# Swapping residues in a nanobody against an immunity protein

The target is an Immunity protein 63 domain-containing protein from Mycobacteriaceae.

Target sequence: MKSLLEFFLHYLDFLYLDPRYHVTDSTTSGDPTTNASLTLTGPLISLELTNDRGQFGFAIAPTALAESPDNWFRATLIRQYLDDYDETNVVSPDETVAWIRSNRDRIEQLFVEGEAEHSCEELINLAKALAIKYFGPPQG

Starting nanobody, numbered sequentially along the chain: QLQLVESGGGLVQAGGSLRLSCTASGSVQFMGWFRQGPGKEREFVAVIDVFFRGTYYVDSVKGRFTISRDNAKNTLYLQMNSLKSEDTAVYYCAAVDPNDLRKKYWGKGTRVTVSS

All structures and outcomes here are computed rather than measured, so real binding may differ.

## Trial 1

Does swapping Y to W's smaller relative F at position 56, with V to W at position 96, help or harm binding? Binder Y56 rests against target I124, A127 and K128, and binder V96 against target F135.

It harms predicted binding, so the starting design remains the incumbent. Binder F56 keeps only target A127, while binder W96 adds a hydrogen bond to target Y134's backbone. Contacts at binder R53 and R102 disappear, suggesting that tryptophan's bulk shifts the fit.

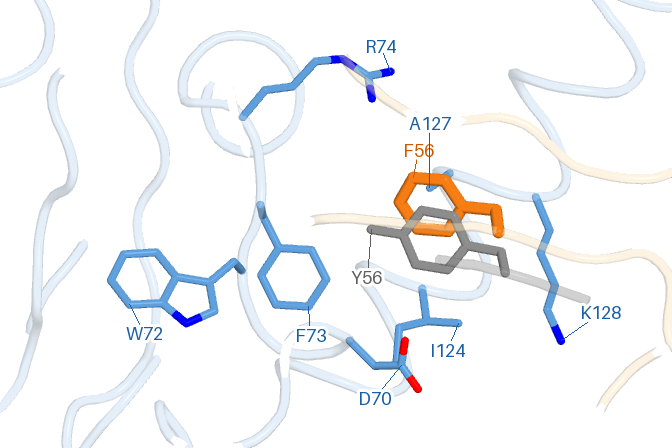
Y to F at position 56, with the old side chain gray, the new one orange and target residues, including I124, A127 and K128, blue. Throughout, dashed lines are the polar contacts of just the one model drawn; the discussion ignores those that don't recur across predictions.

## Trial 2

Is the binder stronger or weaker with Y to F at position 56 and D to S at position 100? Binder Y56 meets the target's I124–K128 stretch of helix; binder D100 has no lasting partner.

Neither: it is predicted about level with the incumbent, which stays. The phenylalanine contacts target A127 and K128, and the serine grazes target T88 and V90. The tyrosine hydroxyl seems dispensable, pointing to tryptophan as the earlier problem.

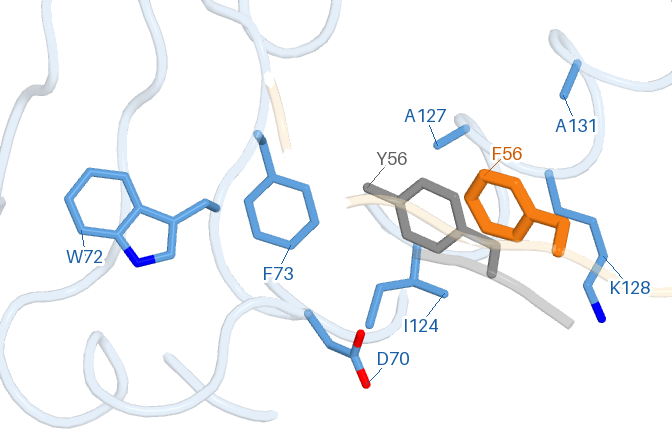
Y to F at position 56, beside target I124, A127 and K128.

## Trial 3

Is binding impaired by F to D at position 52, G to A at position 54 and P to Q at position 98? Binder F52 covers target G57, F58, A59 and R74. The glycine skims target P69 and W72, and the proline meets target Q55.

Yes, the prediction worsens. The aspartate hydrogen-bonds to target R74's backbone but leaves G57 and F58; the other swaps preserve their contacts. Replacing a well-packed ring with a charge is the likeliest cost.

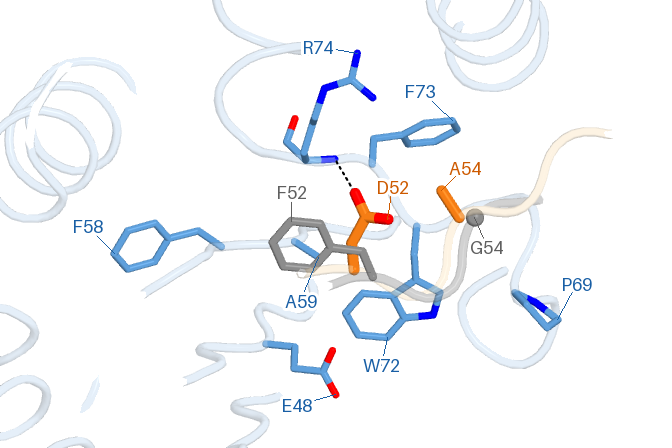
F to D at position 52 and G to A at position 54, near target F58, A59 and R74.

## Trial 4

Would A to W at position 94, L to H at position 101 and R to S at position 102 raise or lower binding? The alanine touches target F135, the leucine meets target E87 and T88, and the arginine hydrogen-bonds to that T88.

They are expected to lower it. The tryptophan still meets target F135 and the histidine contacts target T88 and V90, but the serine has no stable partner. Binder W106 also loses target P138. Crowding or the missing hydrogen bond could be responsible.

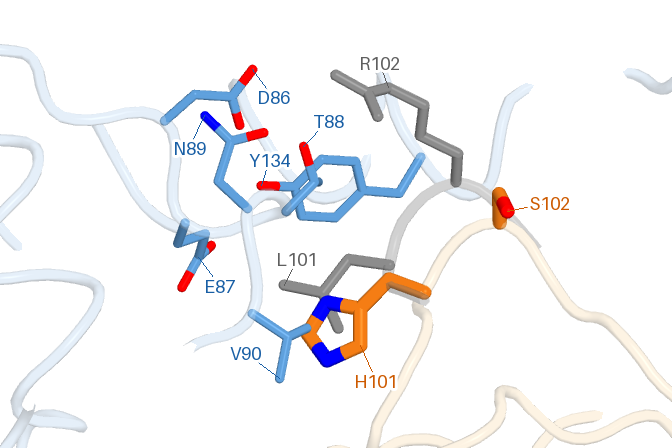
L to H at position 101 and R to S at position 102, near target E87, T88 and V90.

## Trial 5

How do S to Y at position 27 and R to I at position 53 look for binding? Binder S27 brushes target R53 and Q55. The binder's own R53 forms a salt bridge with target E48 and lies against P69 and W72.

Poor: predicted binding deteriorates, and the binder cannot be placed reliably. Isoleucine cannot form a salt bridge, but either swap could be at fault.

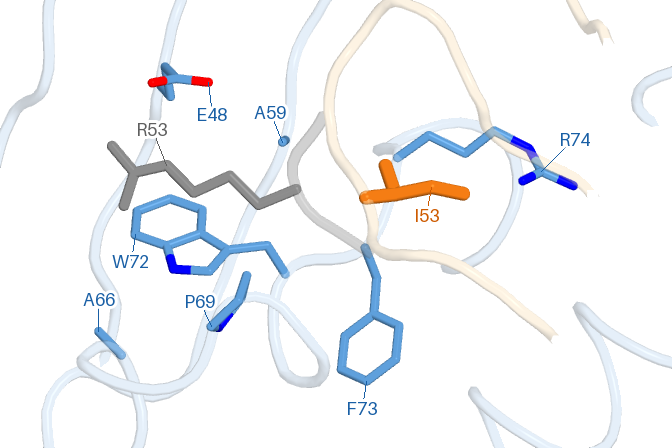
R to I at position 53, near target E48, P69 and W72.

## Trial 6

With R to W at position 53, A to L at position 95 and K to W at position 104, does binding match, exceed or fall short of the incumbent's? The arginine pairs with target E48, and the alanine grazes target F135. The lysine contacts target Y134 and F135, hydrogen-bonding to Y134's backbone.

It falls far short in the prediction. No dependable arrangement emerges; the combined bulk may be too much to accommodate.

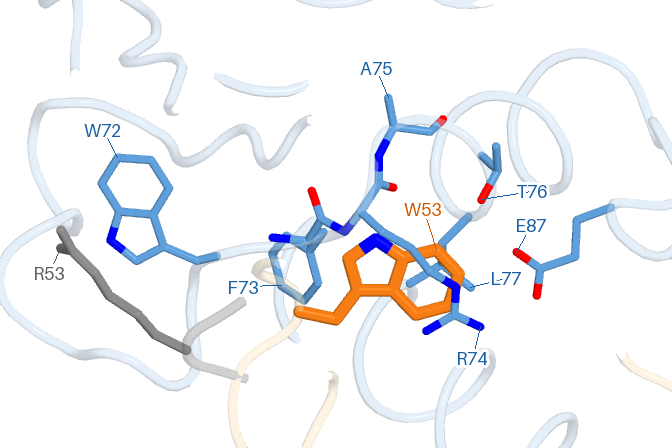
R to W at position 53, overlaid on the earlier design's pose, near target W72, F73 and R74.

## Trial 7

Do T to D at position 55 and Y to R at position 56 help or harm? Binder T55 hydrogen-bonds to target D70, and binder Y56 lies along target I124, A127 and K128.

They harm modelled binding and leave the binder's placement uncertain. Repulsion is plausible, since aspartate would face acidic target D70 and arginine would face basic target K128.

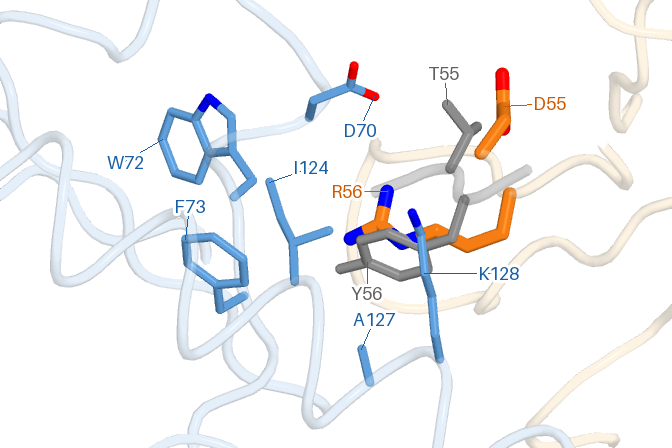
T to D at position 55 and Y to R at position 56, near target D70 and K128.

## Trial 8

Is binding stronger or weaker with Q to Y at position 29, F to M at position 51 and G to N at position 54? The glutamine skims target R74, the phenylalanine spans target T50, D52 and Q55 through G57, and the glycine brushes target P69 and W72.

Stronger, by prediction, and this becomes the incumbent. Binder Y29 leans on target R74 and hydrogen-bonds to E87, the methionine keeps the ring's partners, and binder N54 hydrogen-bonds to target W72's backbone. Binder F52 gains target E48 and T50, while binder R53 loses its contacts. The added bonds and packing may outweigh that loss.

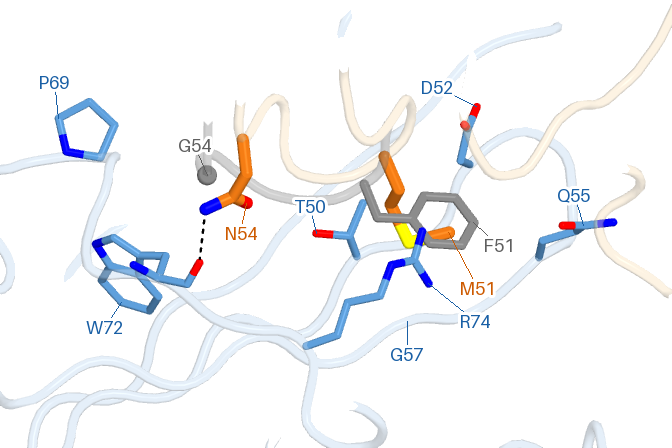
F to M at position 51 and G to N at position 54, near target T50, Q55 and W72.

## Trial 9

Do N to T at position 54, P to T at position 98 and L to F at position 101 impair binding? The asparagine bonds to target W72, the proline touches target Q55, and the leucine meets target E87, T88 and Y134.

No, predicted binding is preserved, and the incumbent stays. Binder T54 and R102 lack the earlier polar bonds, binder T98 keeps target Q55, and the phenylalanine adds target V90. Extra packing may offset the losses.

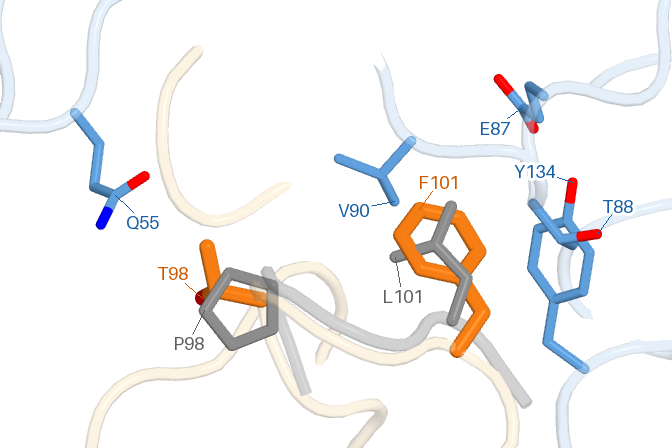
L to F at position 101 and P to T at position 98, near target Q55, V90 and Y134.

## Trial 10

Would S to F at position 27 and L to G at position 101 raise or lower binding? The serine grazes target Q55; the leucine sits among target E87, T88 and Y134.

They are expected to lower it sharply. The phenylalanine reaches target R53 and Q55, but the glycine only skims target T88, and binder Y29 and M51 lose contacts. Removing leucine probably leaves a gap and loosens the loop.

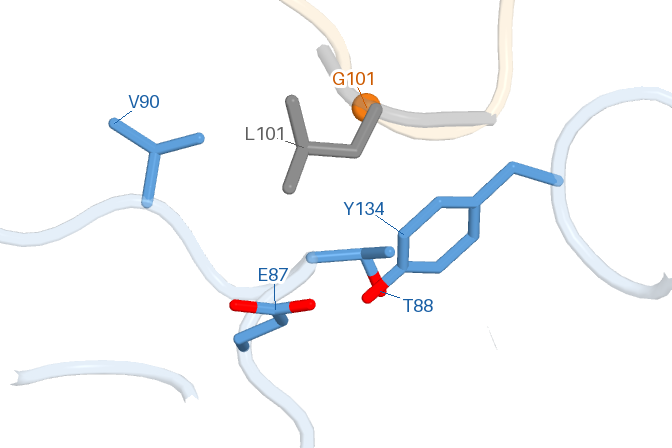
L to G at position 101, near target E87, T88 and Y134.

## Trial 11

How do F to P at position 30 and N to L at position 99 look? Binder F30 nestles against target Y134 and F135, while binder N99 lightly contacts target Q55 and V90.

Very poor: computed binding drops steeply, with no trustworthy placement. Proline may distort the backbone, although the leucine's effect cannot be separated.

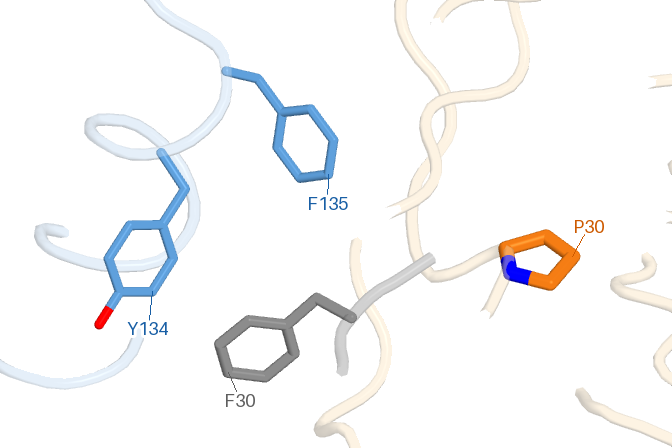
F to P at position 30, overlaid on the earlier design's pose, beside target Y134 and F135.

## Trial 12

With D to E at position 49 and R to G at position 53, does the binder match, exceed or trail the incumbent? Binder D49 forms a salt bridge with target R74; binder R53 now has no regular partner.

It exceeds it in predicted binding and takes its place. The glutamate keeps the bridge, the glycine makes no lasting contact, and some contacts elsewhere vanish. The contacts do not explain the gain.

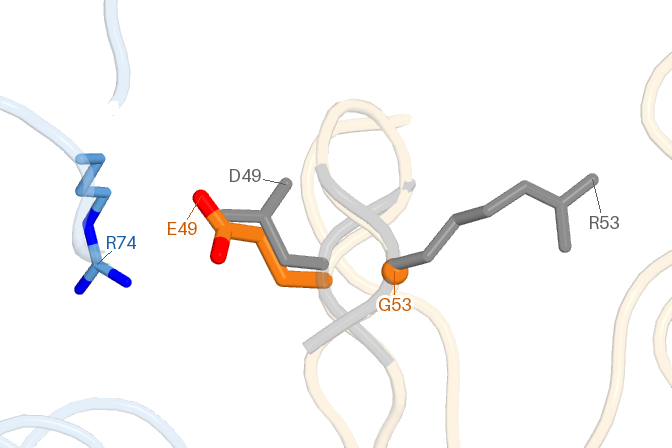
D to E at position 49 and R to G at position 53, with target R74.

## Trial 13

Do M to Y at position 51 and L to H at position 101 help or harm? Binder M51 lies across target T50, D52, Q55 and G57; binder L101 meets target E87, T88 and Y134.

They harm predicted binding severely, leaving the complex's geometry uncertain. Rigid, more polar rings may fit these sites poorly, though neither swap is tested alone.

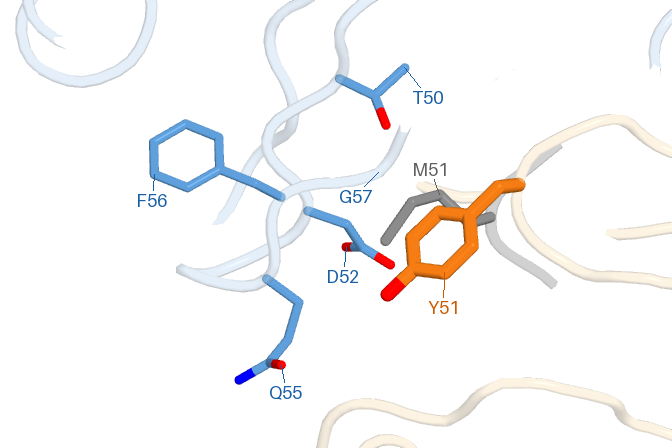
M to Y at position 51, near target T50, D52 and Q55.

## Trial 14

Is binding stronger or weaker with F to N at position 30 and K to S at position 104? The phenylalanine touches target A131 and F135; the lysine touches that F135 and hydrogen-bonds to target Y134's backbone.

Neither: it is modelled about on par, so the incumbent stays. The asparagine makes only glancing contacts, and the serine bonds to target F135's backbone instead. Neither original side chain appears essential.

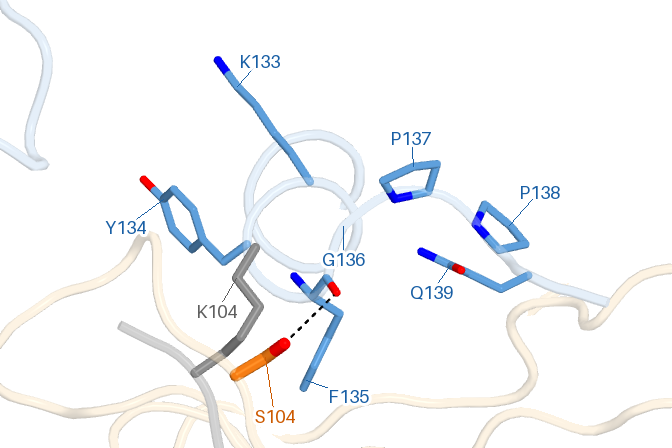
K to S at position 104, beside target Y134 and F135.

## Trial 15

Is binding impaired by M to V at position 51 and L to V at position 101? The methionine spans target T50, D52, Q55 and G57, and the leucine reaches target E87, T88 and Y134.

Yes, greatly, according to the prediction, which finds no reliable fit. Valine is also hydrophobic, so its shorter reach or branching near the backbone probably matters at one or both sites.

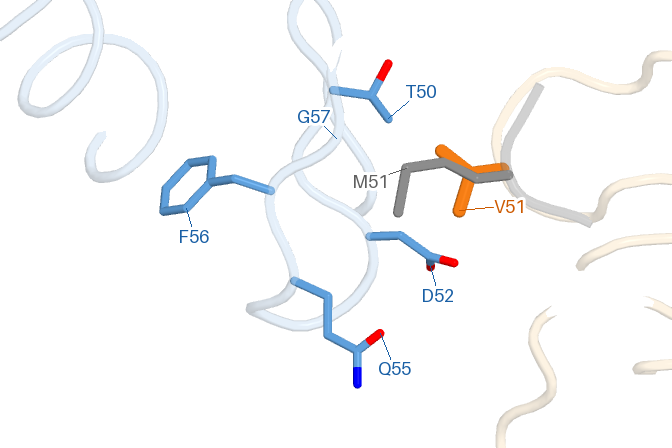
M to V at position 51, near target T50, Q55 and G57.

## Trial 16

Would P to R at position 98 and K to S at position 104 raise or lower binding? The proline brushes target Q55; the lysine bonds to target Y134 and touches F135.

They are expected to raise it, and both enter the incumbent. Binder R98 forms a salt bridge with target D52 and rests against Q55, while the serine only grazes target Y134 and F135. The new charge pair is the likelier cause, though it is not tested alone.

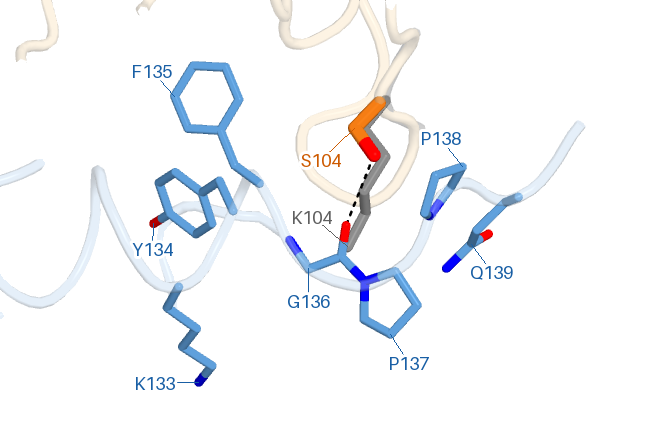
K to S at position 104, near target Y134, F135 and G136.

## Trial 17

How do E to D at position 49, N to W at position 54 and A to W at position 95 look? The glutamate pairs with target R74, the asparagine bonds to target W72's backbone, and the alanine skims target F135.

Poor: modelled binding declines. The salt bridge survives, and binder W95 still only skims its partner. Binder W54 trades the hydrogen bond for contact with target A59 and W72 through R74. Added bulk or the shorter acid may cost more than this packing returns.

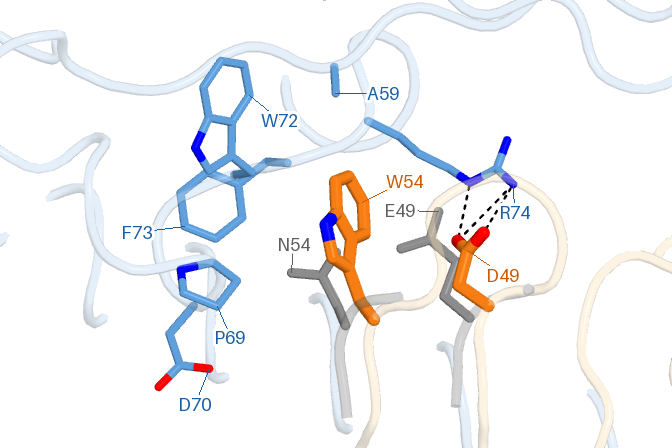
N to W at position 54 and E to D at position 49, near target W72, F73 and R74.

## Trial 18

With M to F at position 31 and Y to D at position 56, does binding match, exceed or fall short of the incumbent's? The methionine grazes target F135; the tyrosine rests on target A127 and K128.

It is predicted to fall short. The phenylalanine stays peripheral, and the aspartate forms a salt bridge with target K128 but loses A127. Binder Y57's backbone hydrogen bond and binder R98's salt bridge also go, suggesting that the ring at position 56 helps seat the binder.

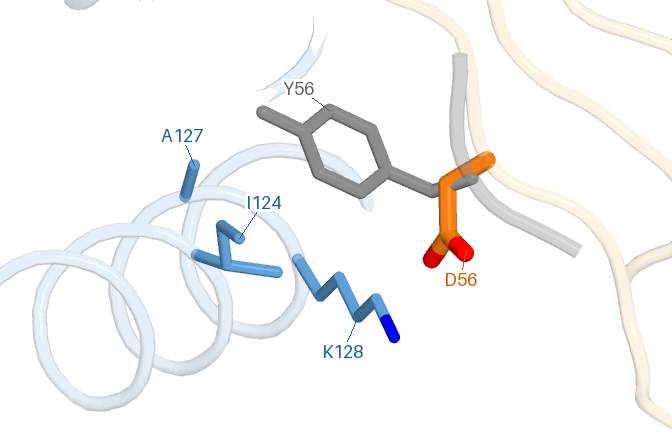
Y to D at position 56, beside target I124, A127 and K128.

## What the target wants

The best design comes from trial 16 and is predicted to bind far better than the start. It carries the swaps from trials 8, 12 and 16.

Final sequence: QLQLVESGGGLVQAGGSLRLSCTASGSVYFMGWFRQGPGKEREFVAVIEVMFGNTYYVDSVKGRFTISRDNAKNTLYLQMNSLKSEDTAVYYCAAVDRNDLRKSYWGKGTRVTVSS

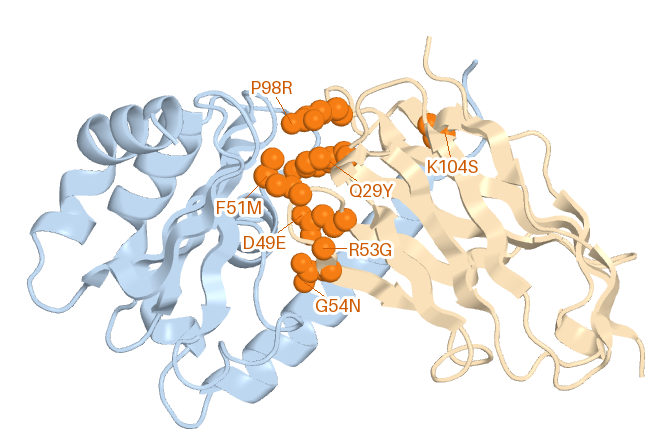
The final complex, with the target pale blue, the binder pale orange and changed side chains as orange spheres.

The predictions favor a hydrophobic surround for target F135, supplied by binder F30, F34, V47, A94, V96 and W106, although position 30 can tolerate asparagine. Against the target's strands they favor flexible M51 and aromatic F52. They also favor an aromatic ring at binder position 56, against target A127 and K128, and leucine or phenylalanine at binder position 101, against target E87, T88 and Y134.

Around this packing, the favored design pairs binder E49 with target R74 and binder R98 with target D52. Binder N54, Y57, N99 and R102 add hydrogen bonds, while small residues suffice at positions 53 and 104.

Because the swaps come in groups, individual blame is tentative. Still, the predictions argue against charge at binder positions 52 and 56, short side chains at 51 and 101, proline at 30 and added bulk at 94 through 96.